The starting design is a nanobody modelled against a TilS substrate-binding domain-containing protein from Intrasporangiaceae. Residues are numbered sequentially along each chain, not by an antibody scheme.

Target: APAVRGRVWRRLLVAGGAPAGQLSARHTDACDRLVTDWHGQGPVHVPGPCLVRRREGRVHIEPHPRVE

Starting nanobody: QVQLVESGGGLVQTGDSLRLSCAASGRTFGIVTMGWFRQAPGKERELVAAISWSDGTTYYADFAKGRFTISRDNAKNMLYLRMSSLKPEDTAVYYCAASTVIDPKNIANKDTYWGQGTQVTVSS

Predicted structure:
Amino acid sequence: APAVRGRVWRRLLVAGGAPAGQLSARHTDACDRLVTDWHGQGPVHVPGPCLVRRREGRVHIEPHPRVE
Amino acid sequence: QVQLVESGGGLVQTGDSLRLSCAASGRTFGIVTMGWFRQAPGKERELVAAISWSDGTTYYADFAKGRFTISRDNAKNMLYLRMSSLKPEDTAVYYCAASTVIDPKNIANKDTYWGQGTQVTVSS
Repeated sequence: APAVRGRVWRRLLVAGGAPAGQLSARHTDACDRLVTDWHGQGPVHVPGPCLVRRREGRVHIEPHPRVE
Repeated sequence: QVQLVESGGGLVQTGDSLRLSCAASGRTFGIVTMGWFRQAPGKERELVAAISWSDGTTYYADFAKGRFTISRDNAKNMLYLRMSSLKPEDTAVYYCAASTVIDPKNIANKDTYWGQGTQVTVSS
């Protein structure tokens, strides 16, 4: 169910370093679409030090890449 | 960066039990899965068990099911592997692993963090 998956995403994002108080359904829905509605889209930006990306068939919670 | 330090290895006899520990320290944003791998001499490193750090979902290799239990203590940042009914073929260096992948089945990847390993030797 979407509400259950949203709570799972919230826990994942917090475990990865996201500030819980800044997370909203917009963030968790976008992350969920990397699994449920994949179109090759780019990384999902969420509050905190990380972004969420699907690459090589795997979903990662990654630190922001360095800009060079 | 995360630092992973394994302990609890040693020499034991067939049929014995042993508990491995891994202390995680430091700060690594994005680390959401942890697990145990092992490598016997001349063999490739292989997954033993993995666990989601967010909700405790586990995954076990077939050889580990029924004999090994992975667990965690979030308050202490500790990962454990309880091994029972040990056999000589379990002899290996056991490595603690940490990863940014969300699915424990896929913990091994090019970005995985590894400890230095702890030797487990099971004599006949």

The nanobody's CDR3 runs along a target strand, with T100 and I102 making backbone hydrogen bonds to target I61 and V59, while D111 forms a salt bridge with target R55. CDR1 and CDR2 meet a helix carrying target R11, L12, A15 and G16. All structures and effects on binding here are computed, reflecting a model's judgement of the interface rather than any measurement. Each mutant is built from the working design, the best so far, and compared with it.

What does R27->Y do in CDR1?

Result: The mutant scores far below the working design. R27 has no steady contact with the target in the starting model, yet with tyrosine there the nanobody cannot be placed reliably. The starting contacts do not explain this.

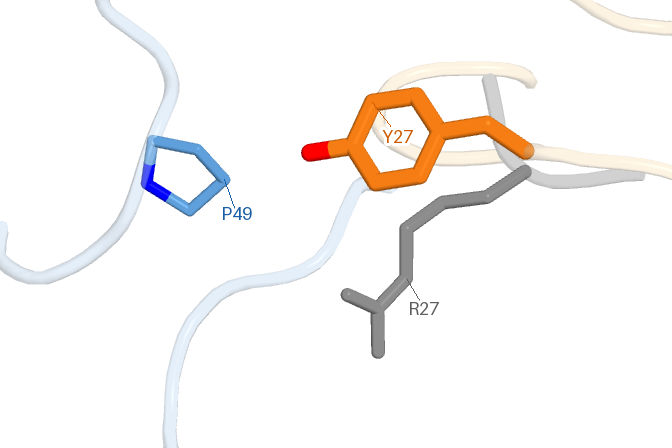
R27->Y is overlaid on the earlier pose near target P49, with the old side chain gray, the new one orange and target residues blue. In every panel, a dashed line is a polar contact in that particular model; the text follows the consensus of the predictions, so the two can differ.

How does D111->Y fare in CDR3?

Result: The modelled interface deteriorates sharply. Aspartate pairs its negative charge with target R55, whereas tyrosine is neutral and much larger, and no dependable pose emerges. Either the lost charge or the added bulk could be responsible.

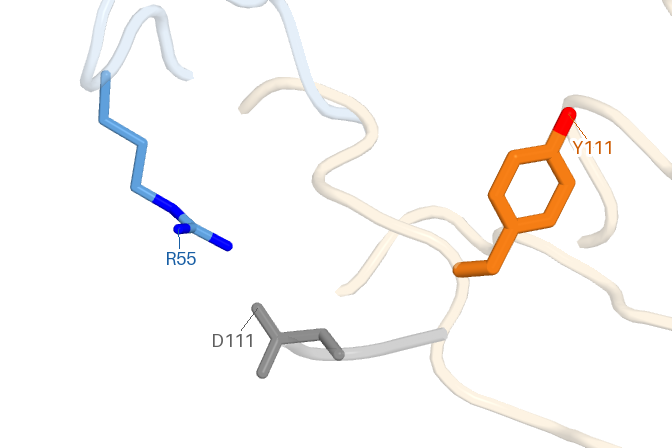
D111->Y is overlaid on the earlier pose beside target R55.

What about T100->V, earlier in the same loop?

Result: This mutation is predicted to be very harmful. T100 hydrogen-bonds to target H60 and lies against target I61, besides bonding to its backbone. Valine has nearly the same shape but a methyl in place of the hydroxyl, and the pose becomes uncertain. A similar shape is evidently not enough here.

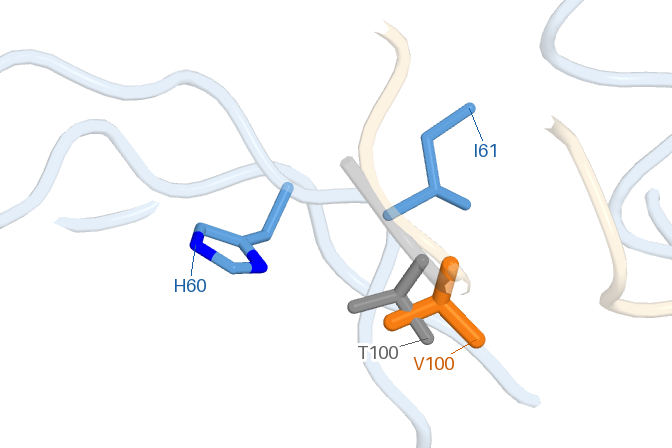
T100->V is overlaid on the earlier pose with target H60 and I61.

What follows from G30->H in CDR1?

Result: The mutant falls far below the working design. G30 makes a backbone hydrogen bond with target G16, and the histidine version has no settled position. Glycine permits close approach and unusual backbone angles, either of which a large side chain may prevent.

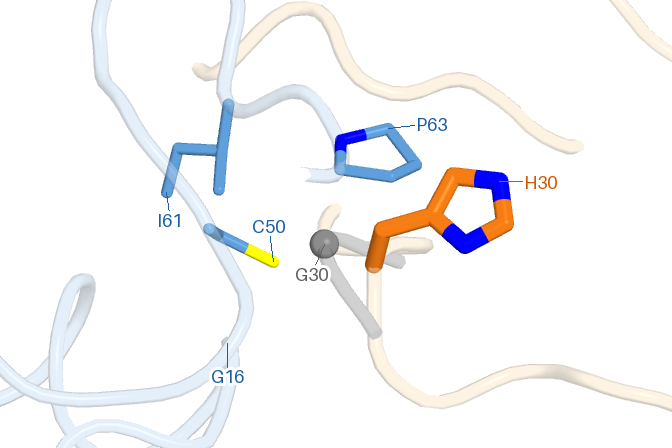
G30->H is shown with target G16, C50, I61 and P63.

How does the combination F29->S/V101->E/N109->H do?

Result: It scores below the working design. F29 rests on target P49, V101 lies against target R58 and H60, and N109 only grazes that same pair. The mutant swaps two hydrophobic side chains for polar ones and cannot be placed with confidence, though no single mutation can be blamed.

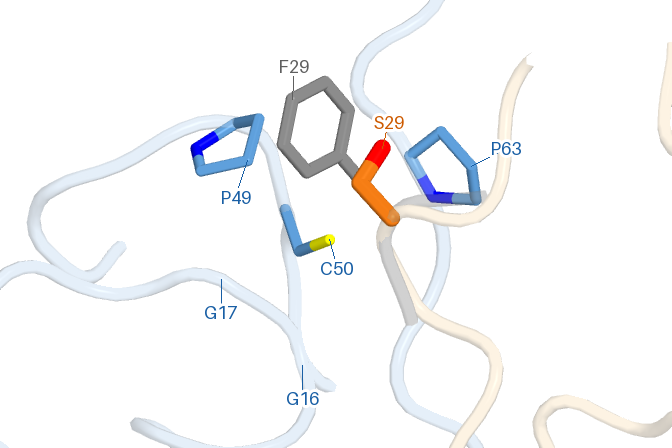
F29->S is shown with target G16, G17, P49, C50 and P63.

What happens with N106->T/D111->Q, both in CDR3?

Result: The pair is predicted to be strongly harmful. N106 sits against target R58 and D111 pairs with target R55, but the mutant yields no trustworthy pose. Glutamine can hydrogen-bond but has no charge, so losing the salt bridge is a plausible cause, although the threonine may contribute.

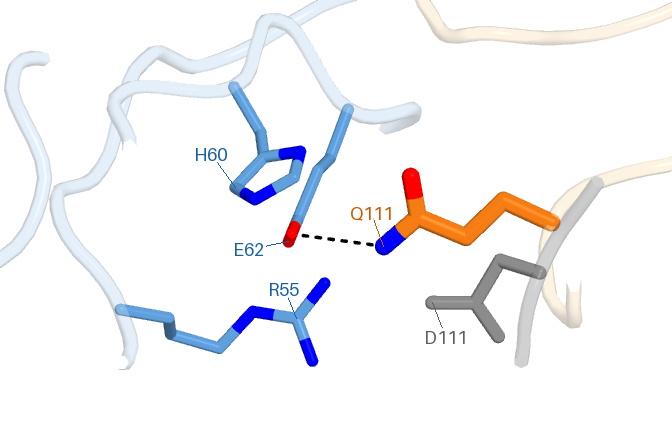
D111->Q is shown with target R55, H60 and E62.

What is the effect of F29->L alone?

Result: The modelled interface deteriorates. Leucine keeps the position hydrophobic, yet the pose is no longer well defined. Aromatic rings often stack well against proline, so target P49 may prefer the flat face of phenylalanine, which both leucine and the earlier serine lack.

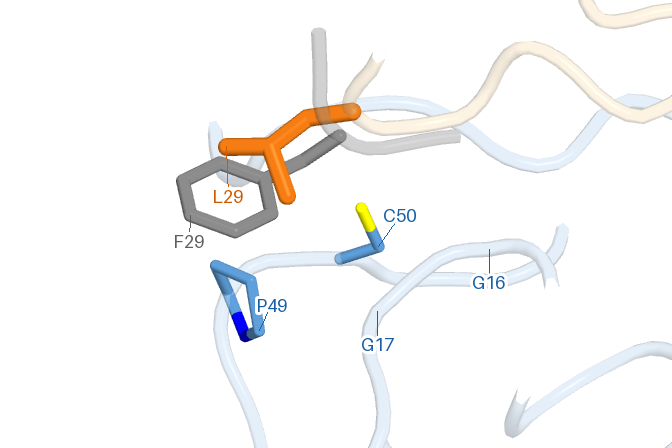
F29->L is shown with target G16, G17, P49 and C50.

How does D111->N compare?

Result: It scores far below the working design, and its placement is unreliable. Asparagine is almost the same size and shape as aspartate, which makes this a fairly clean test of charge. The salt bridge to target R55 appears to need a true carboxylate.

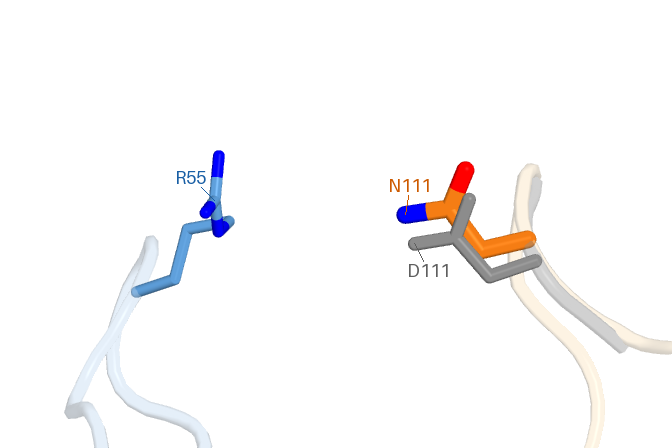
D111->N is shown beside target R55.

And D111->G?

Result: This too is predicted to be very harmful, with no convincing pose. Glycine cannot crowd target R55, but neither can it pair with it. Large, similar-sized and minimal replacements all fare badly, which points to the missing negative charge as their shared problem.

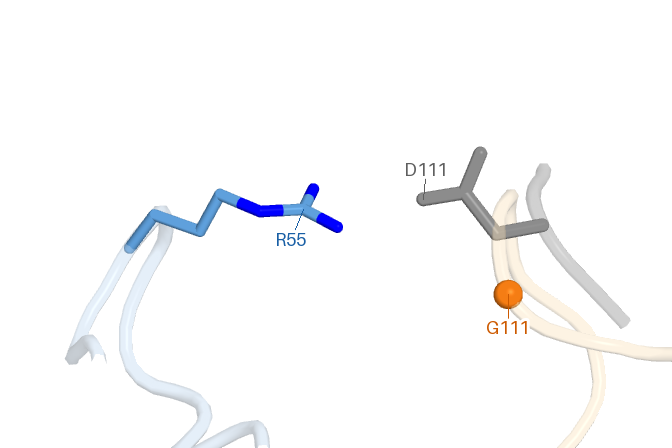
D111->G is overlaid on the earlier pose beside target R55.

What does T100->A do?

Result: The modelled interface deteriorates greatly. Alanine gives up the hydroxyl that can bond to target H60 and some of the bulk next to target I61. Its backbone could in principle still pair with the target strand, but the model finds no firm arrangement.

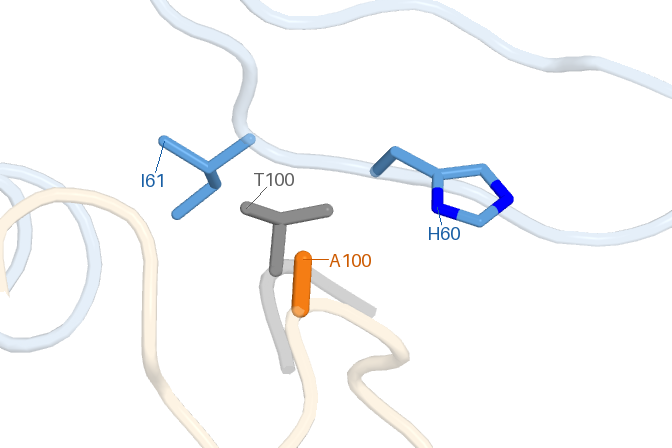
T100->A is shown with target H60 and I61.

What comes of T100->D/I102->V?

Result: The mutant scores well below the working design, by a large margin, and lacks a reliable pose. I102 fills a hydrophobic patch formed by target W9, L12, V59 and I61. Valine would fill less of it, while aspartate brings a charge next to target I61. Either change could be costly.

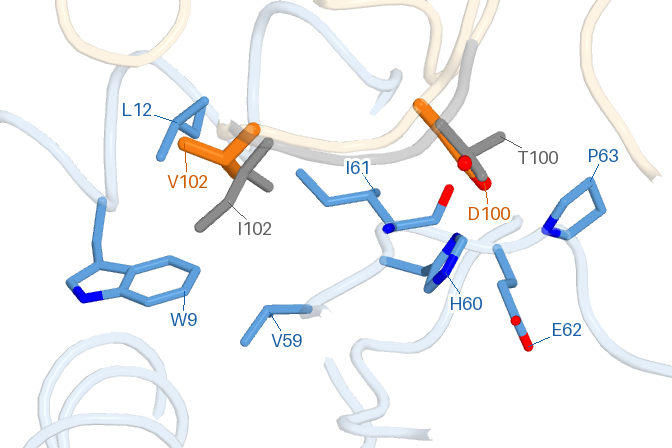
T100->D/I102->V is overlaid on the earlier pose with target W9, L12 and V59 through P63.

How does S54->D/A108->P fare, spanning CDR2 and CDR3?

Result: The combination is predicted to be highly harmful. S54 nestles against target R11 and L12, and the backbone of A108 hydrogen-bonds to target R58. Aspartate might seem suited to a nearby arginine, but the pose becomes doubtful. Proline restricts the backbone and could distort CDR3, so the aspartate cannot be judged separately.

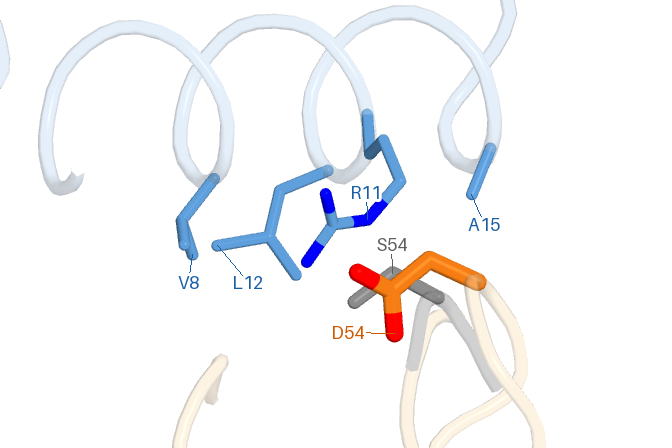
S54->D is shown with target V8, R11, L12 and A15.

What about G30->R/S54->R/D111->T?

Result: The modelled interface deteriorates severely, leaving no clear pose. Long, positive side chains replace the glycine bonded to target G16 and the serine beside target R11, where they could crowd or repel. The charge that pairs with target R55 also goes, and that might be enough by itself.

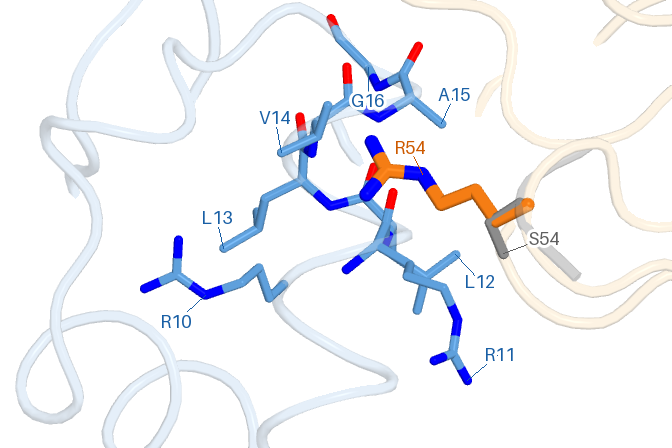
S54->R is overlaid on the earlier pose with target R10 through G16.

How does S54->T/A108->K/D111->Y turn out?

Result: It scores far below the working design and cannot be positioned reliably. Threonine adds a methyl by the target helix, and lysine adds positive charge near target R58. Since D111->Y is already very harmful in the model on its own, this mutant says little about the other two mutations.

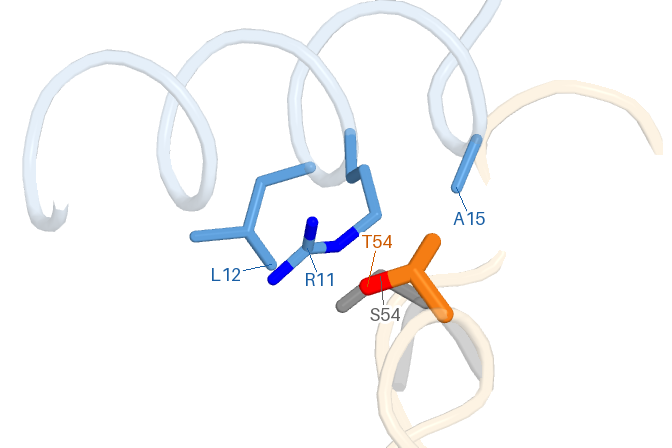
S54->T is overlaid on the earlier pose with target R11, L12 and A15.

What happens with T100->G/N106->E?

Result: The modelled interface improves, and this mutant becomes the working design. G100 keeps the backbone hydrogen bond with target I61 but loses threonine's bond to target H60 and its packing against target I61. E106 lies against target R58, as asparagine did. Elsewhere, V101 loses its contact with target R58, and D111 comes near the like-charged target E62.

Glutamate may suit the positive surroundings, although no salt bridge is seen, and glycine may let the loop settle differently. Neither is tested alone. The bond to target H60 is dispensable in this pairing, so its loss may not fully explain the results for valine and alanine.

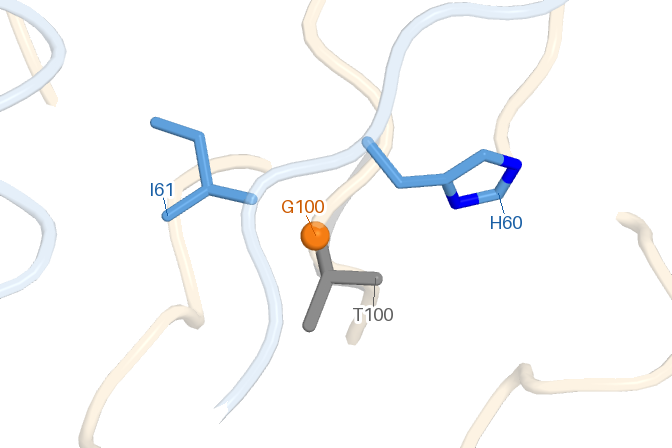
T100->G is shown with target H60 and I61.

What is the effect of D55->Y/S99->H?

Result: The mutant scores far below the new working design. The nanobody's D55 in CDR2 only brushes target R11, and S99 in CDR3 only brushes target H60. With rings at both positions, the pose is uncertain. Crowding or the loss of negative charge could matter, but such light contacts do not settle the cause.

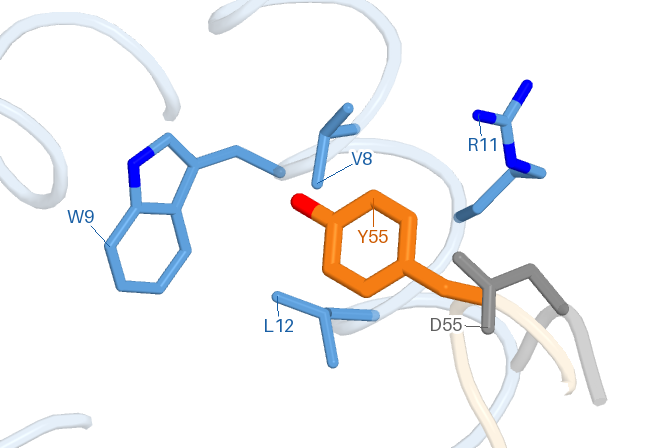
D55->Y is overlaid on the earlier pose with target V8, W9, R11 and L12.

What does K110->P do in CDR3?

Result: It is predicted to be helpful and is carried forward. K110 holds a positive charge close to target R55, the arginine that pairs with its neighbour D111. Proline removes that charge and makes only slight contact with target R58, while V101 regains its packing against that residue. Relief of repulsion is a likely explanation, and a stiffer loop may also help.

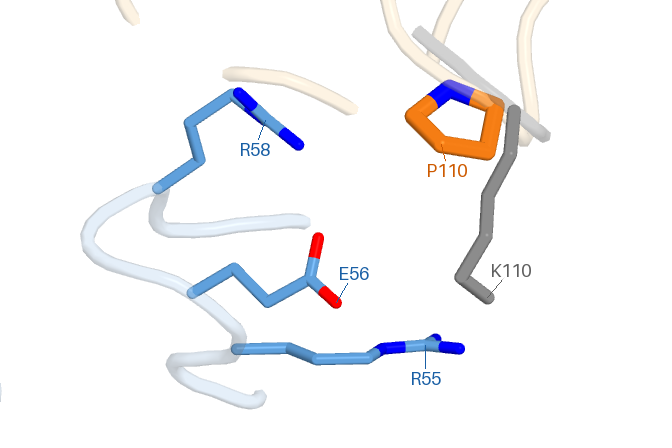
K110->P is shown with target R55, E56 and R58.

How does I31->F/W53->M/K105->L fare, with a change in each CDR?

Result: The mutant scores above the working design and replaces it. Positions 31 and 53 only skim target A15, before and after, and position 105 has no stable target contact as either lysine or leucine. The contacts therefore do not explain the gain. Loop shape or reduced positive charge might be involved, but no one mutation can take the credit.

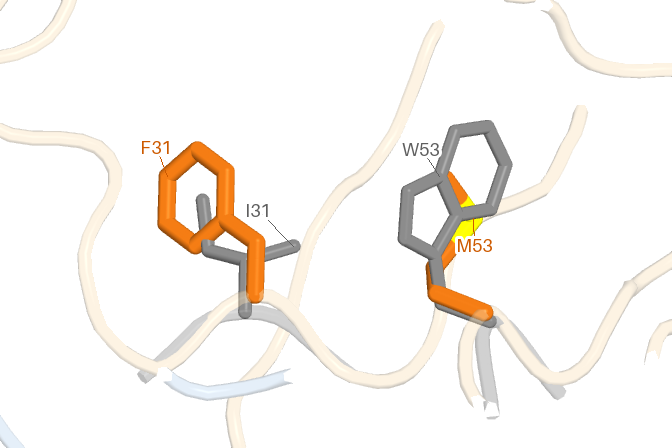
I31->F/W53->M is shown, with no target residue close enough to be drawn.

The best design overall carries I31->F/W53->M/T100->G/K105->L/N106->E/K110->P. It scores far above the starting design, although its predicted interface is only moderately confident.

Final nanobody: QVQLVESGGGLVQTGDSLRLSCAASGRTFGFVTMGWFRQAPGKERELVAAISMSDGTTYYADFAKGRFTISRDNAKNMLYLRMSSLKPEDTAVYYCAASGVIDPLEIANPDTYWGQGTQVTVSS

In this model, the nanobody's R27 lies against target P63, V67 and E68 and hydrogen-bonds to the backbone of target H64 and V67. That role, absent at the start, may bear on the poor showing of tyrosine there. V32 now also reaches target L12, and N109 rests against target R58.

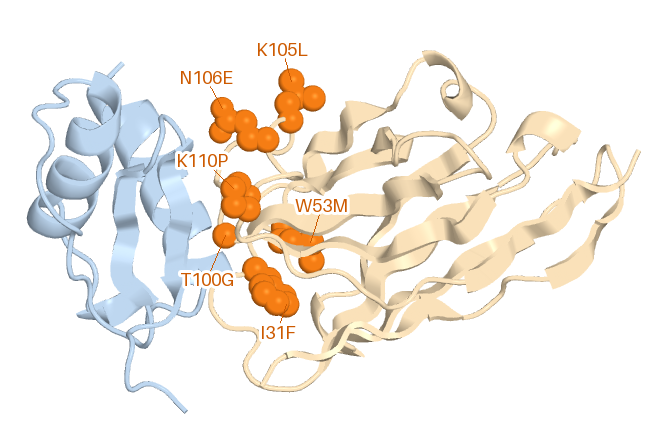
The final complex has the target in pale blue, the nanobody in pale orange and the side chains that differ from the start as orange spheres.

The predictions favor a binder whose CDR3 pairs with the target strand through the backbone of positions 100 and 102, with I102 filling the patch at target W9, L12, V59 and I61 and V101 lying against target R58 and H60. They favor aspartate at 111 for target R55, an aromatic ring at 29 for target P49, glycine at 30 by target G16, and arginine at 27. V32 and the small S54 cover the target helix in the best design, though neither is varied alone. Near target R55 and R58, the model prefers proline to lysine at 110, and favors glutamate at 106 together with glycine at 100.

The changes to avoid, by these predictions, are a neutral residue at 111, valine or alanine at 100, leucine at 29, histidine at 30 and tyrosine at 27. Positive charge facing the target's arginines also looks unfavorable.